# Mutating a nanobody against a Bacteroidota transcription initiation protein

The target is a transcription initiation protein from Bacteroidota: MSEFLLVFRRDYQTPELQPSPHALQNHLQHWANWFRSLAAQDKIAHPVIHFDGEGKVITGKKINPGPYRGVGGSIGGVLLLNAANYEEAIVIAGGSPILEYGGSIEIRLVLQ

The starting binder is a nanobody (VHH): EVQLVESGGGLVQAGGSLRLSCVASGIDISGNLMAWYRQPPGNERDWVATIRRDTTLYADSVKGRFTVSRDNAKNTLYLQMNSLEPEDTATYYCWDITHNIWGQGTLVTVSS

Computed backbone of the complex, before any changes:
Amino acid sequence: MSEFLLVFRRDYQTPELQPSPHALQNHLQHWANWFRSLAAQDKIAHPVIHFDGEGKVITGKKINPGPYRGVGGSIGGVLLLNAANYEEAIVIAGGSPILEYGGSIEIRLVLQ
Amino acid sequence: EVQLVESGGGLVQAGGSLRLSCVASGIDISGNLMAWYRQPPGNERDWVATIRRDTTLYADSVKGRFTVSRDNAKNTLYLQMNSLEPEDTATYYCWDITHNIWGQGTLVTVSS
Repeated sequence: MSEFLLVFRRDYQTPELQPSPHALQNHLQHWANWFRSLAAQDKIAHPVIHFDGEGKVITGKKINPGPYRGVGGSIGGVLLLNAANYEEAIVIAGGSPILEYGGSIEIRLVLQ
Repeated sequence: EVQLVESGGGLVQAGGSLRLSCVASGIDISGNLMAWYRQPPGNERDWVATIRRDTTLYADSVKGRFTVSRDNAKNTLYLQMNSLEPEDTATYYCWDITHNIWGQGTLVTVSS
């Protein structure tokens, strides 16, 4: 069994892409149900870490407003999984609500 | 024309069984990351199960009662639902996550 980091990204800036208050409530419920199922099956190595909407980026000797925004938006949180391999980690990540809402998940094996 | 078509829904008594089918046309779903979702009346969609190749993961609420399978020759994904409960009442959708294509859904009603 190995640890895999899931990195959740979405566009948090484009106003037309942000959920309505009703959709947001349902969004949070989908996340809660998914996390509960993973926890019940011992797939979570560390609880999800959510990030504030503000951030800073240091490049060289310059400090810029953040968070860092690349293709696919910015990081909203991370989750550390227990999984046997990338194939299992992919199937676990496939149930994540972020995928139905236009986000993406980067999956990385944690080296021990 | 690319589409996924679910079928096999209907009315069933608690404790009964149903088998849902998701037939793909215009794409080959062999080896794709696929999911089943369901939308209970008055609620948003909720994750049920995910499959890629021979690897599956189930939501805790359906584990042991539901089984995902596929027939690559028929380009079809299945959901075998056993020991059905009234809480399983929902419209069931299949989703090809790899190509981001949803089916139109099939209604399952479980009476008490």

The site is mostly helical and spans two stretches of the target, N26 to K43 and E87 to E100. In the second, the acidic E87, E88 and E100 flank a largely nonpolar patch of I90, V91, I92, G94, G95 and L99. The nanobody meets this site with its three CDR loops and part of its framework. Residues are numbered sequentially along each chain, not by an antibody scheme.

All structures and effects on binding described here are a prediction model's estimates, presumably reasonable but never measured. Each mutant is made from, and compared with, the best nanobody so far, called the working design.

## N32->D

The binder's N32, in CDR1, makes no lasting contact with the target. Can turning its amide into an acid matter?

It can: the mutant is superior by the score and becomes the working design. D32 has no regular partner on the target either, so the contacts do not explain the gain.

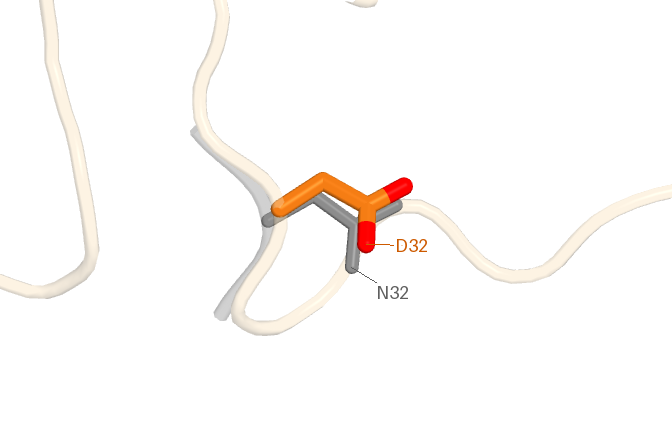
N32->D, with the old side chain gray and the new one orange; target residues, blue in close-ups, are too distant to appear here. Throughout, dashed lines are the polar contacts of just the one model drawn; the text counts only contacts that most of the models share.

## L33->F/R53->K

In CDR1, L33 rests against the target's I90 and V91, while R53 in CDR2 only grazes the target's E87. What comes of pairing an aromatic ring at 33 with a different positive side chain at 53?

By the score, the pair is far inferior, and it is dropped. F33 keeps I90 but trades V91 for the target's G94, and K53 still just brushes E87. The ring may fit the patch poorly, though the two mutations cannot be judged separately here.

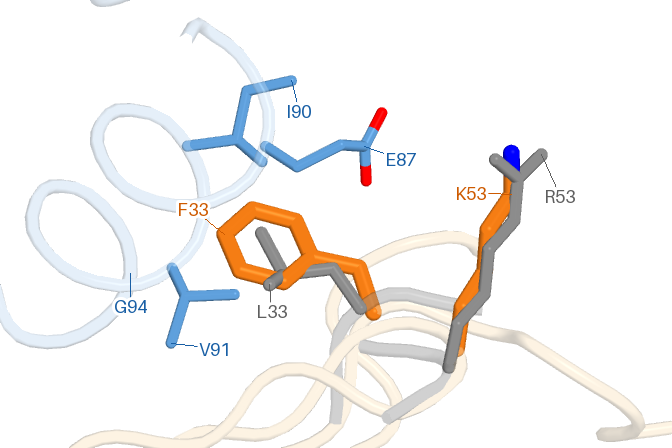
L33->F/R53->K beside target residues E87, I90, V91 and G94.

## G31->D

G31, also in CDR1, has no consistent contact with the target. How does the design fare with a second aspartate next to its D32?

This mutant is superior by the score, so the working design now carries both D31 and D32. Again, no steady contact appears. Replacing glycine may restrict the loop, or the charge may act at a distance, but both ideas are conjecture.

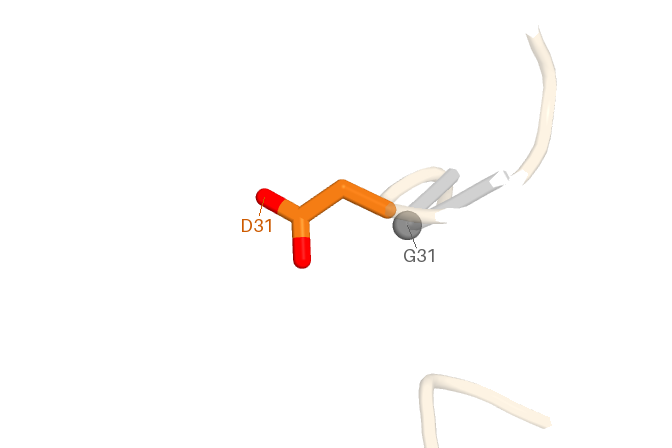
G31->D, with no target residue near enough to draw.

## T55->N

T55 in CDR2 lies against the target's E87, E88 and V91. Does exchanging its hydroxyl and methyl for an amide make a difference?

The score is about level, and T55 stays. N55 touches E87 and V91 but not E88, which suggests that the E88 contact contributes little.

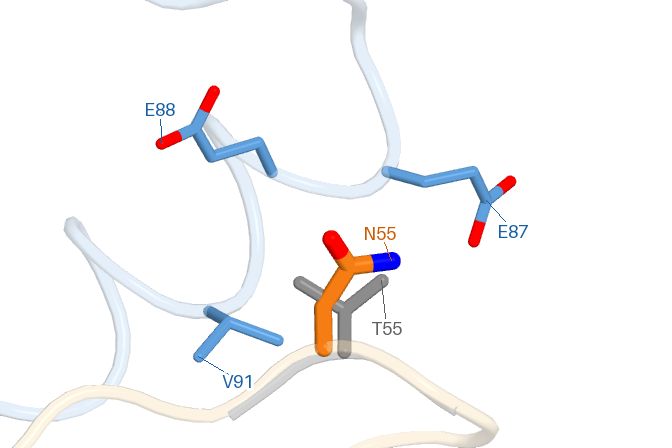
T55->N with the target's E87, E88 and V91.

## R52->N

R52 in CDR2 forms a salt bridge with the target's E87. What happens with a shorter, neutral hydrogen-bond donor in its place?

The result is far inferior by the score and is discarded. N52 hydrogen-bonds to E87 and also reaches the target's I90, but the binder's L33 loses target V91, and its T55 loses target E88. A neutral hydrogen bond probably cannot replace the charge pair, and the neighbouring losses suggest that the loops shift.

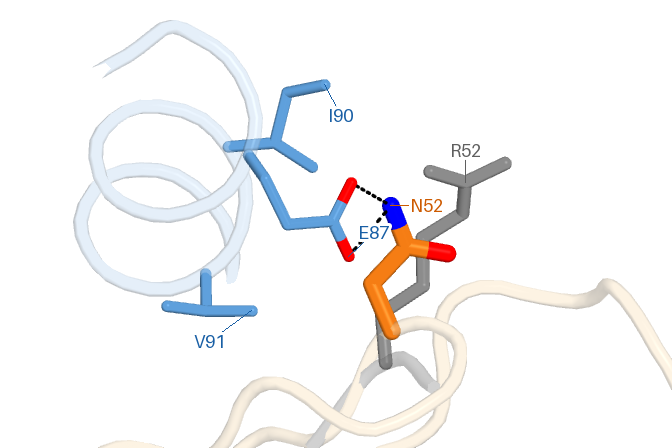
R52->N with the target's E87, I90 and V91.

## T50->F/R52->L

T50 in CDR2 sits against the target's V91 and G94, near the salt bridge between the binder's R52 and target E87. How do hydrophobic side chains at both positions suit this surface?

The score rates this mutant far inferior, leaving the working design unchanged. The model cannot place it on the target with confidence, so there are no new contacts to read. Leucine cannot form the salt bridge and phenylalanine may crowd the helix; either or both could be responsible.

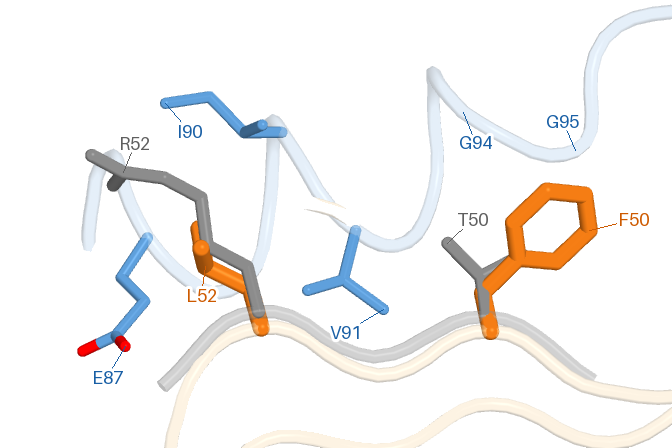
T50->F/R52->L with target residues E87, I90, V91, G94 and G95.

## R52->W

Tryptophan is large, like arginine, but uncharged. What does it do in place of the binder's R52, the salt-bridge partner of target E87?

It proves inferior by the score, and R52 is retained. W52 leans on the target's E87 and I90, while the binder's L33 loses target V91 and its D46 loses a hydrogen bond to target N33. The setback is smaller than with asparagine, perhaps because the broad ring partly offsets the missing charge.

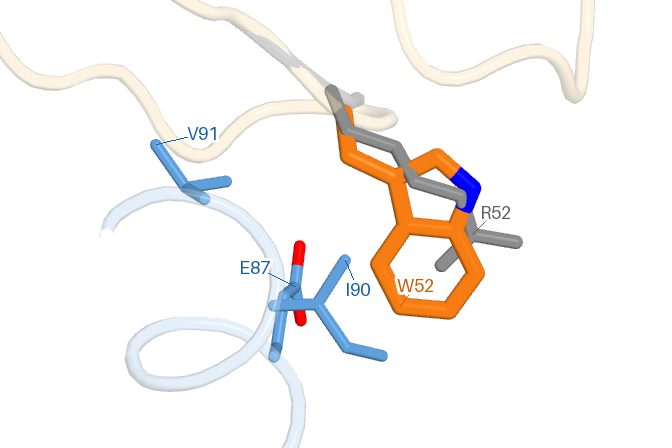
R52->W beside the target's E87, I90 and V91.

## A59->Q

A59, at the end of CDR2, just skims the target's S37. What changes with a longer, polar side chain?

Little changes in the score, and A59 remains. Q59 makes only glancing contact with the target's S37 and Q41, apparently too light to matter.

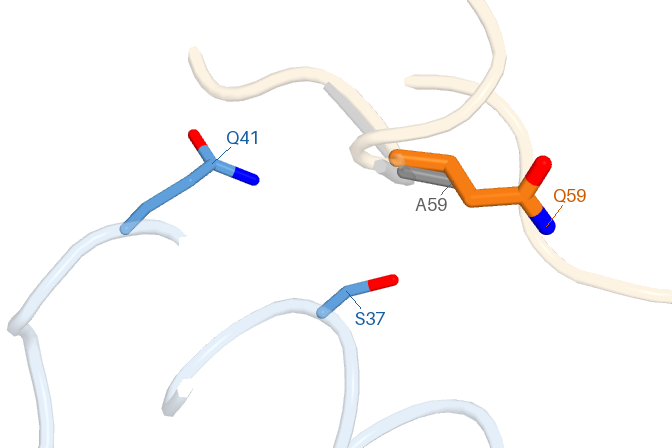
A59->Q near the target's S37 and Q41.

## I97->L

I97 in CDR3 covers the target's G94, where the lack of a side chain exposes the helix backbone. Does it matter where the binder's side chain branches?

The two isomers are roughly tied by the score, so I97 stays. L97 covers G94 too, and either seems to supply enough nonpolar surface.

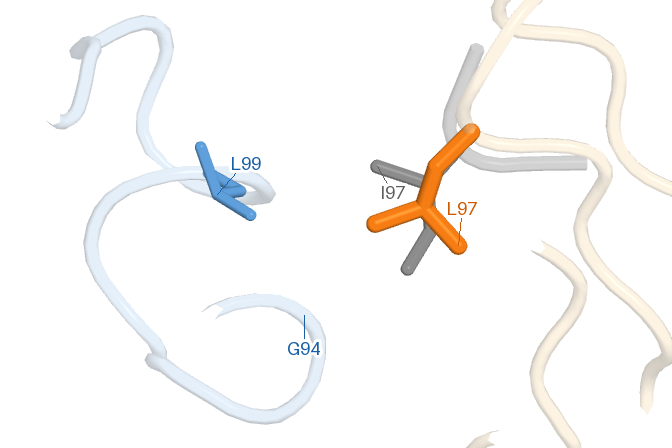
I97->L with the target's G94 and L99.

## R53->N/T56->S

In CDR2, R53 brushes the target's E87 and T56 brushes its V91. What is the effect of shortening both and removing the positive charge?

The mutant scores about the same and is not adopted. N53 and S56 keep the same faint contacts. Unlike the binder's R52, R53 has no salt bridge to give up, which may be why its charge seems dispensable.

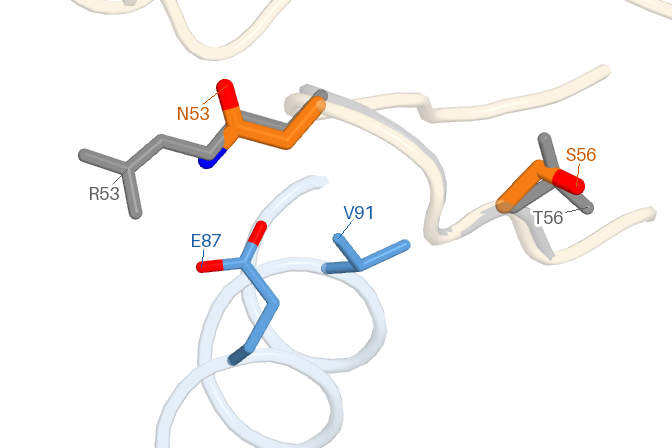
R53->N/T56->S with the target's E87 and V91.

## T55->F

The binder's small T55 meets target E87, E88 and V91. How does a bulky phenyl ring fare in the same spot?

It is neither clearly superior nor inferior by the score, and threonine is kept. F55 touches the same target residues. With asparagine also tolerated, this position probably has room to spare and little chemical preference.

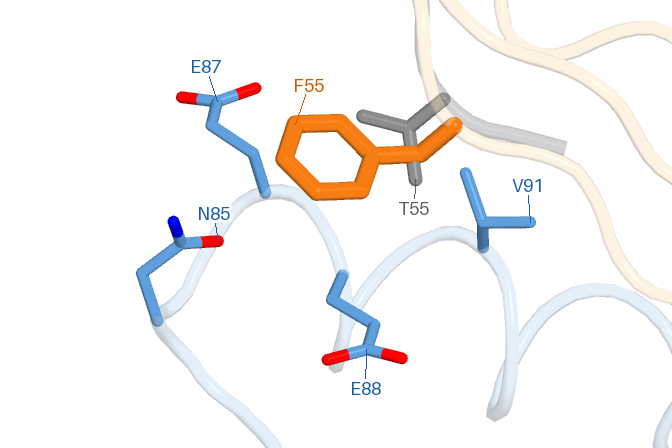
T55->F among target residues N85, E87, E88 and V91.

## R53->H/L57->M

Within CDR2, R53 makes marginal contact with the target's E87, and L57 rests on its I92. What follows from an imidazole at 53 and an unbranched, flexible side chain at 57?

The pair is superior by the score, and both mutations join D31 and D32 in the working design. H53 hydrogen-bonds to E87. M57 keeps I92 and adds the target's L38, Q41, K43 and V91, spanning both stretches of the site. Methionine's flexibility plausibly lets it settle between the helices, but neither mutation is tested alone, so the credit cannot be divided.

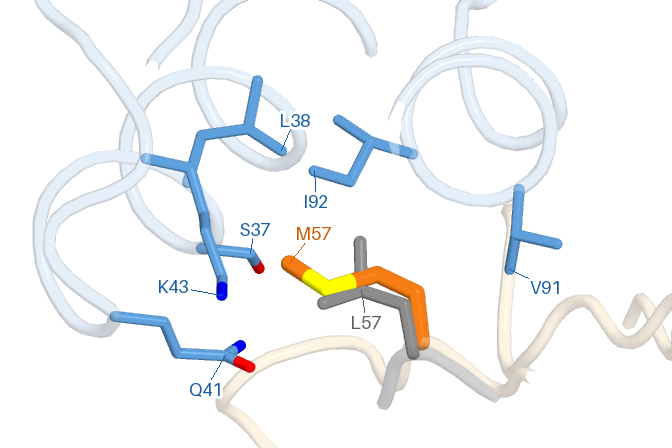
L57->M among the target's S37, L38, Q41, K43, V91 and I92.

## I51->V/A59->L

The CDR2 residues I51 and A59 lightly touch the target's V91 and S37, respectively. Does trimming the first and enlarging the second shift the balance?

The score hardly moves, and neither mutation is carried forward. V51 still grazes V91, L59 grazes the target's N33 and S37, and the binder's T50 gains a hydrogen bond to the backbone of target G95. An extra modelled hydrogen bond need not mean a better design.

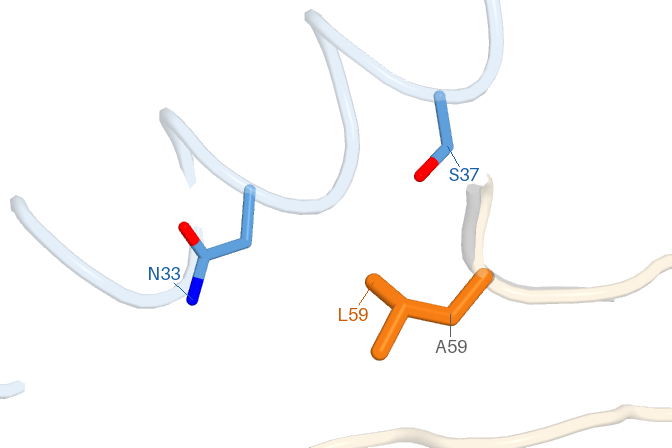
A59->L near the target's N33 and S37.

## L33->Q/W95->Q

L33 in CDR1 contacts the target's I90 and V91, and W95 in CDR3 lies against its L99 and E100. How does polar glutamine serve at both positions?

The mutant is far inferior by the score and is set aside. No reliable binding arrangement is predicted. The likely cause is the loss of nonpolar surface facing the target's hydrophobic patch, although each mutation's share is unknown.

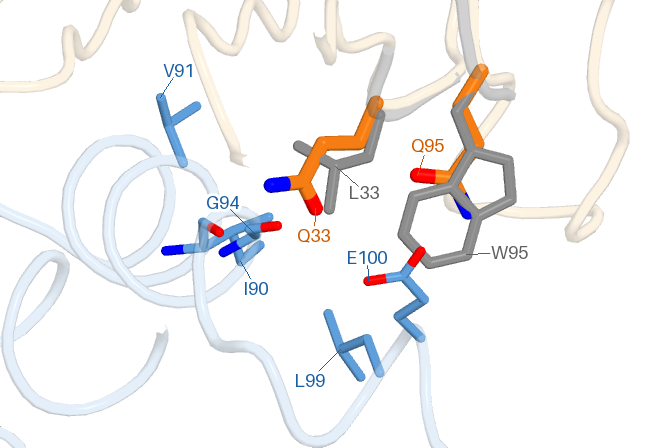
L33->Q/W95->Q, overlaid on the working design's pose, with target I90, V91, G94, L99 and E100.

## L33->M

Methionine is nonpolar like leucine, but longer and unbranched. What happens when it replaces the binder's L33 against target I90 and V91?

By the score it is inferior, so leucine stays. M33 holds I90 but exchanges V91 for the target's G94, as the binder's F33 does in the earlier mutant. The salt bridge from framework R45 to target E100 also disappears. Position 33 seems to need leucine's shape as well as its hydrophobicity.

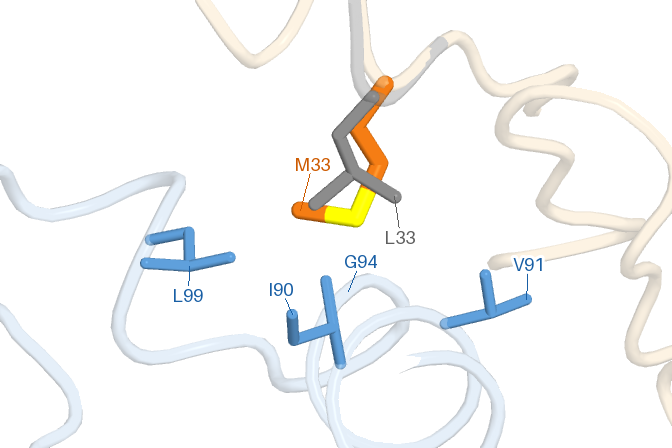
L33->M with the target's I90, V91, G94 and L99.

## T50->Q

The binder's T50 lies close against target V91 and G94. What does the longer, hydrogen-bonding glutamine do here?

It leaves the design far inferior by the score and is rejected. Q50 keeps both contacts and even hydrogen-bonds to the backbone of the target's V91 and I92. However, the binder's L33 loses target I90, and its R45 loses the salt bridge to target E100. Fitting a longer side chain here probably displaces other parts of the interface.

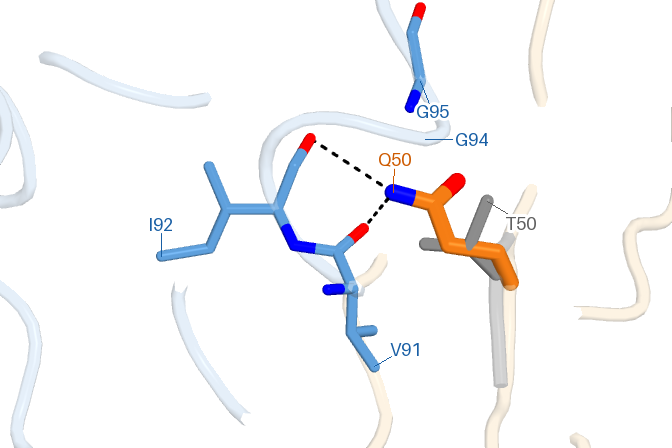
T50->Q with the target's V91, I92, G94 and G95.

## M57->Q

M57 in CDR2 nestles among the target's L38, Q41, K43, V91 and I92. How does an amide side chain of similar length compare?

Glutamine is far inferior by the score, and M57 remains. The model finds no trustworthy placement for this mutant. A reasonable inference is that the partly hydrophobic niche cannot repay an amide for the water it must shed.

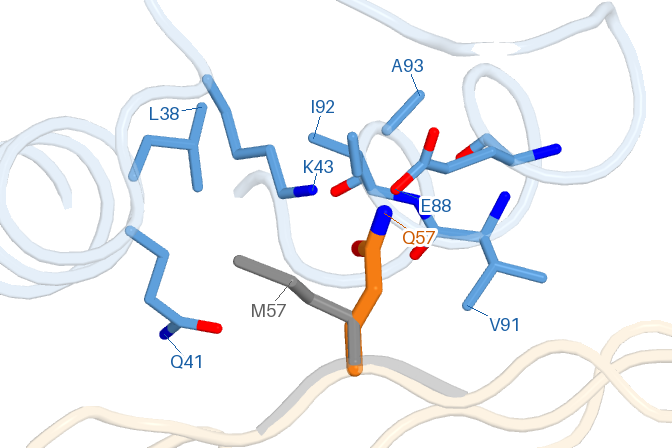
M57->Q, overlaid on the working design's pose, with target residues including L38, Q41, K43, V91 and I92.

## Y58->D

Y58 in CDR2 hydrogen-bonds through its backbone to the target's Q41. What results from replacing its aromatic ring with a small acid?

The score is essentially unchanged, and Y58 is kept. D58 makes the same backbone bond, which probably explains why so different a side chain is tolerated.

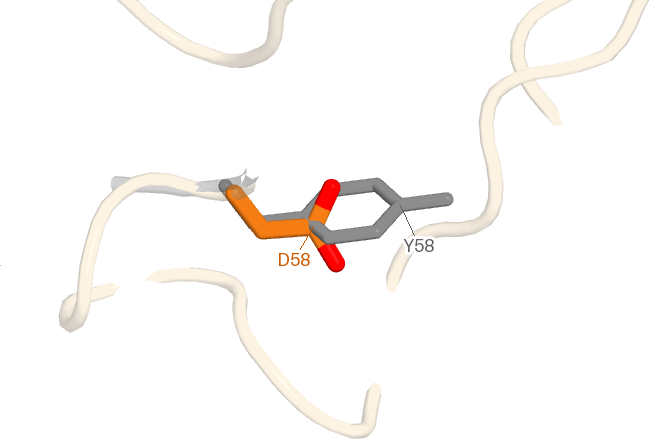
Y58->D, with no target residue close enough to be shown.

## G31->D/N32->D/R53->H/L57->M

The best design overall carries these four mutations. It is far superior to the starting nanobody by the score, and its interface is predicted with confidence.

Its sequence is: EVQLVESGGGLVQAGGSLRLSCVASGIDISDDLMAWYRQPPGNERDWVATIRHDTTMYADSVKGRFTVSRDNAKNTLYLQMNSLEPEDTATYYCWDITHNIWGQGTLVTVSS

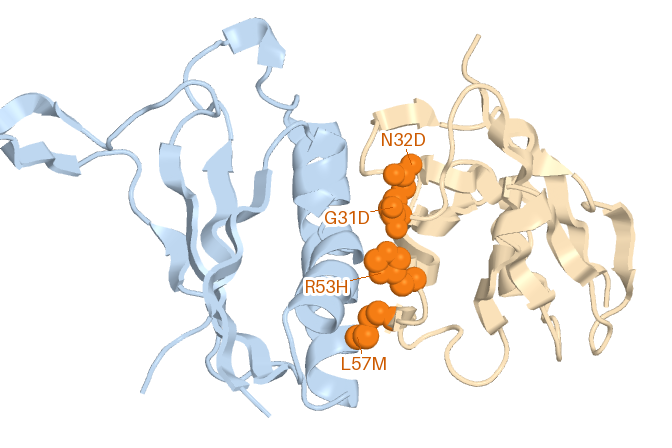
The whole final complex, with the target pale blue, the binder pale orange and the side chains of G31->D/N32->D/R53->H/L57->M as orange spheres.

## What this target wants from a binder

The predictions favor a closely fitted, mostly nonpolar surface over the target's I90 to G95. On the binder, that means leucine at 33, a small residue such as threonine at 50, and methionine at 57 reaching between the helices. Isoleucine or leucine serves at 97. Facing the target's E87, they favor arginine at 52, with histidine at 53 favored in combination with M57. Aspartates at 31 and 32 also help, for reasons the contacts do not reveal.

The binder's W95 covers target L99 and E100, though its contribution is never isolated. The framework adds modelled contacts that no mutant tests directly, including binder R45 with target E100, binder W47 with target W34 and G95, and binder D60 with target S37 and A40.

Binder positions 55, 58 and 59 tolerate the substitutions tried, without clear gain. The predictions argue against removing the charge at 52, enlarging 50, reshaping 33 or putting a polar amide at 57. They also warn against accepting a new hydrogen bond at the cost of existing packing and salt bridges.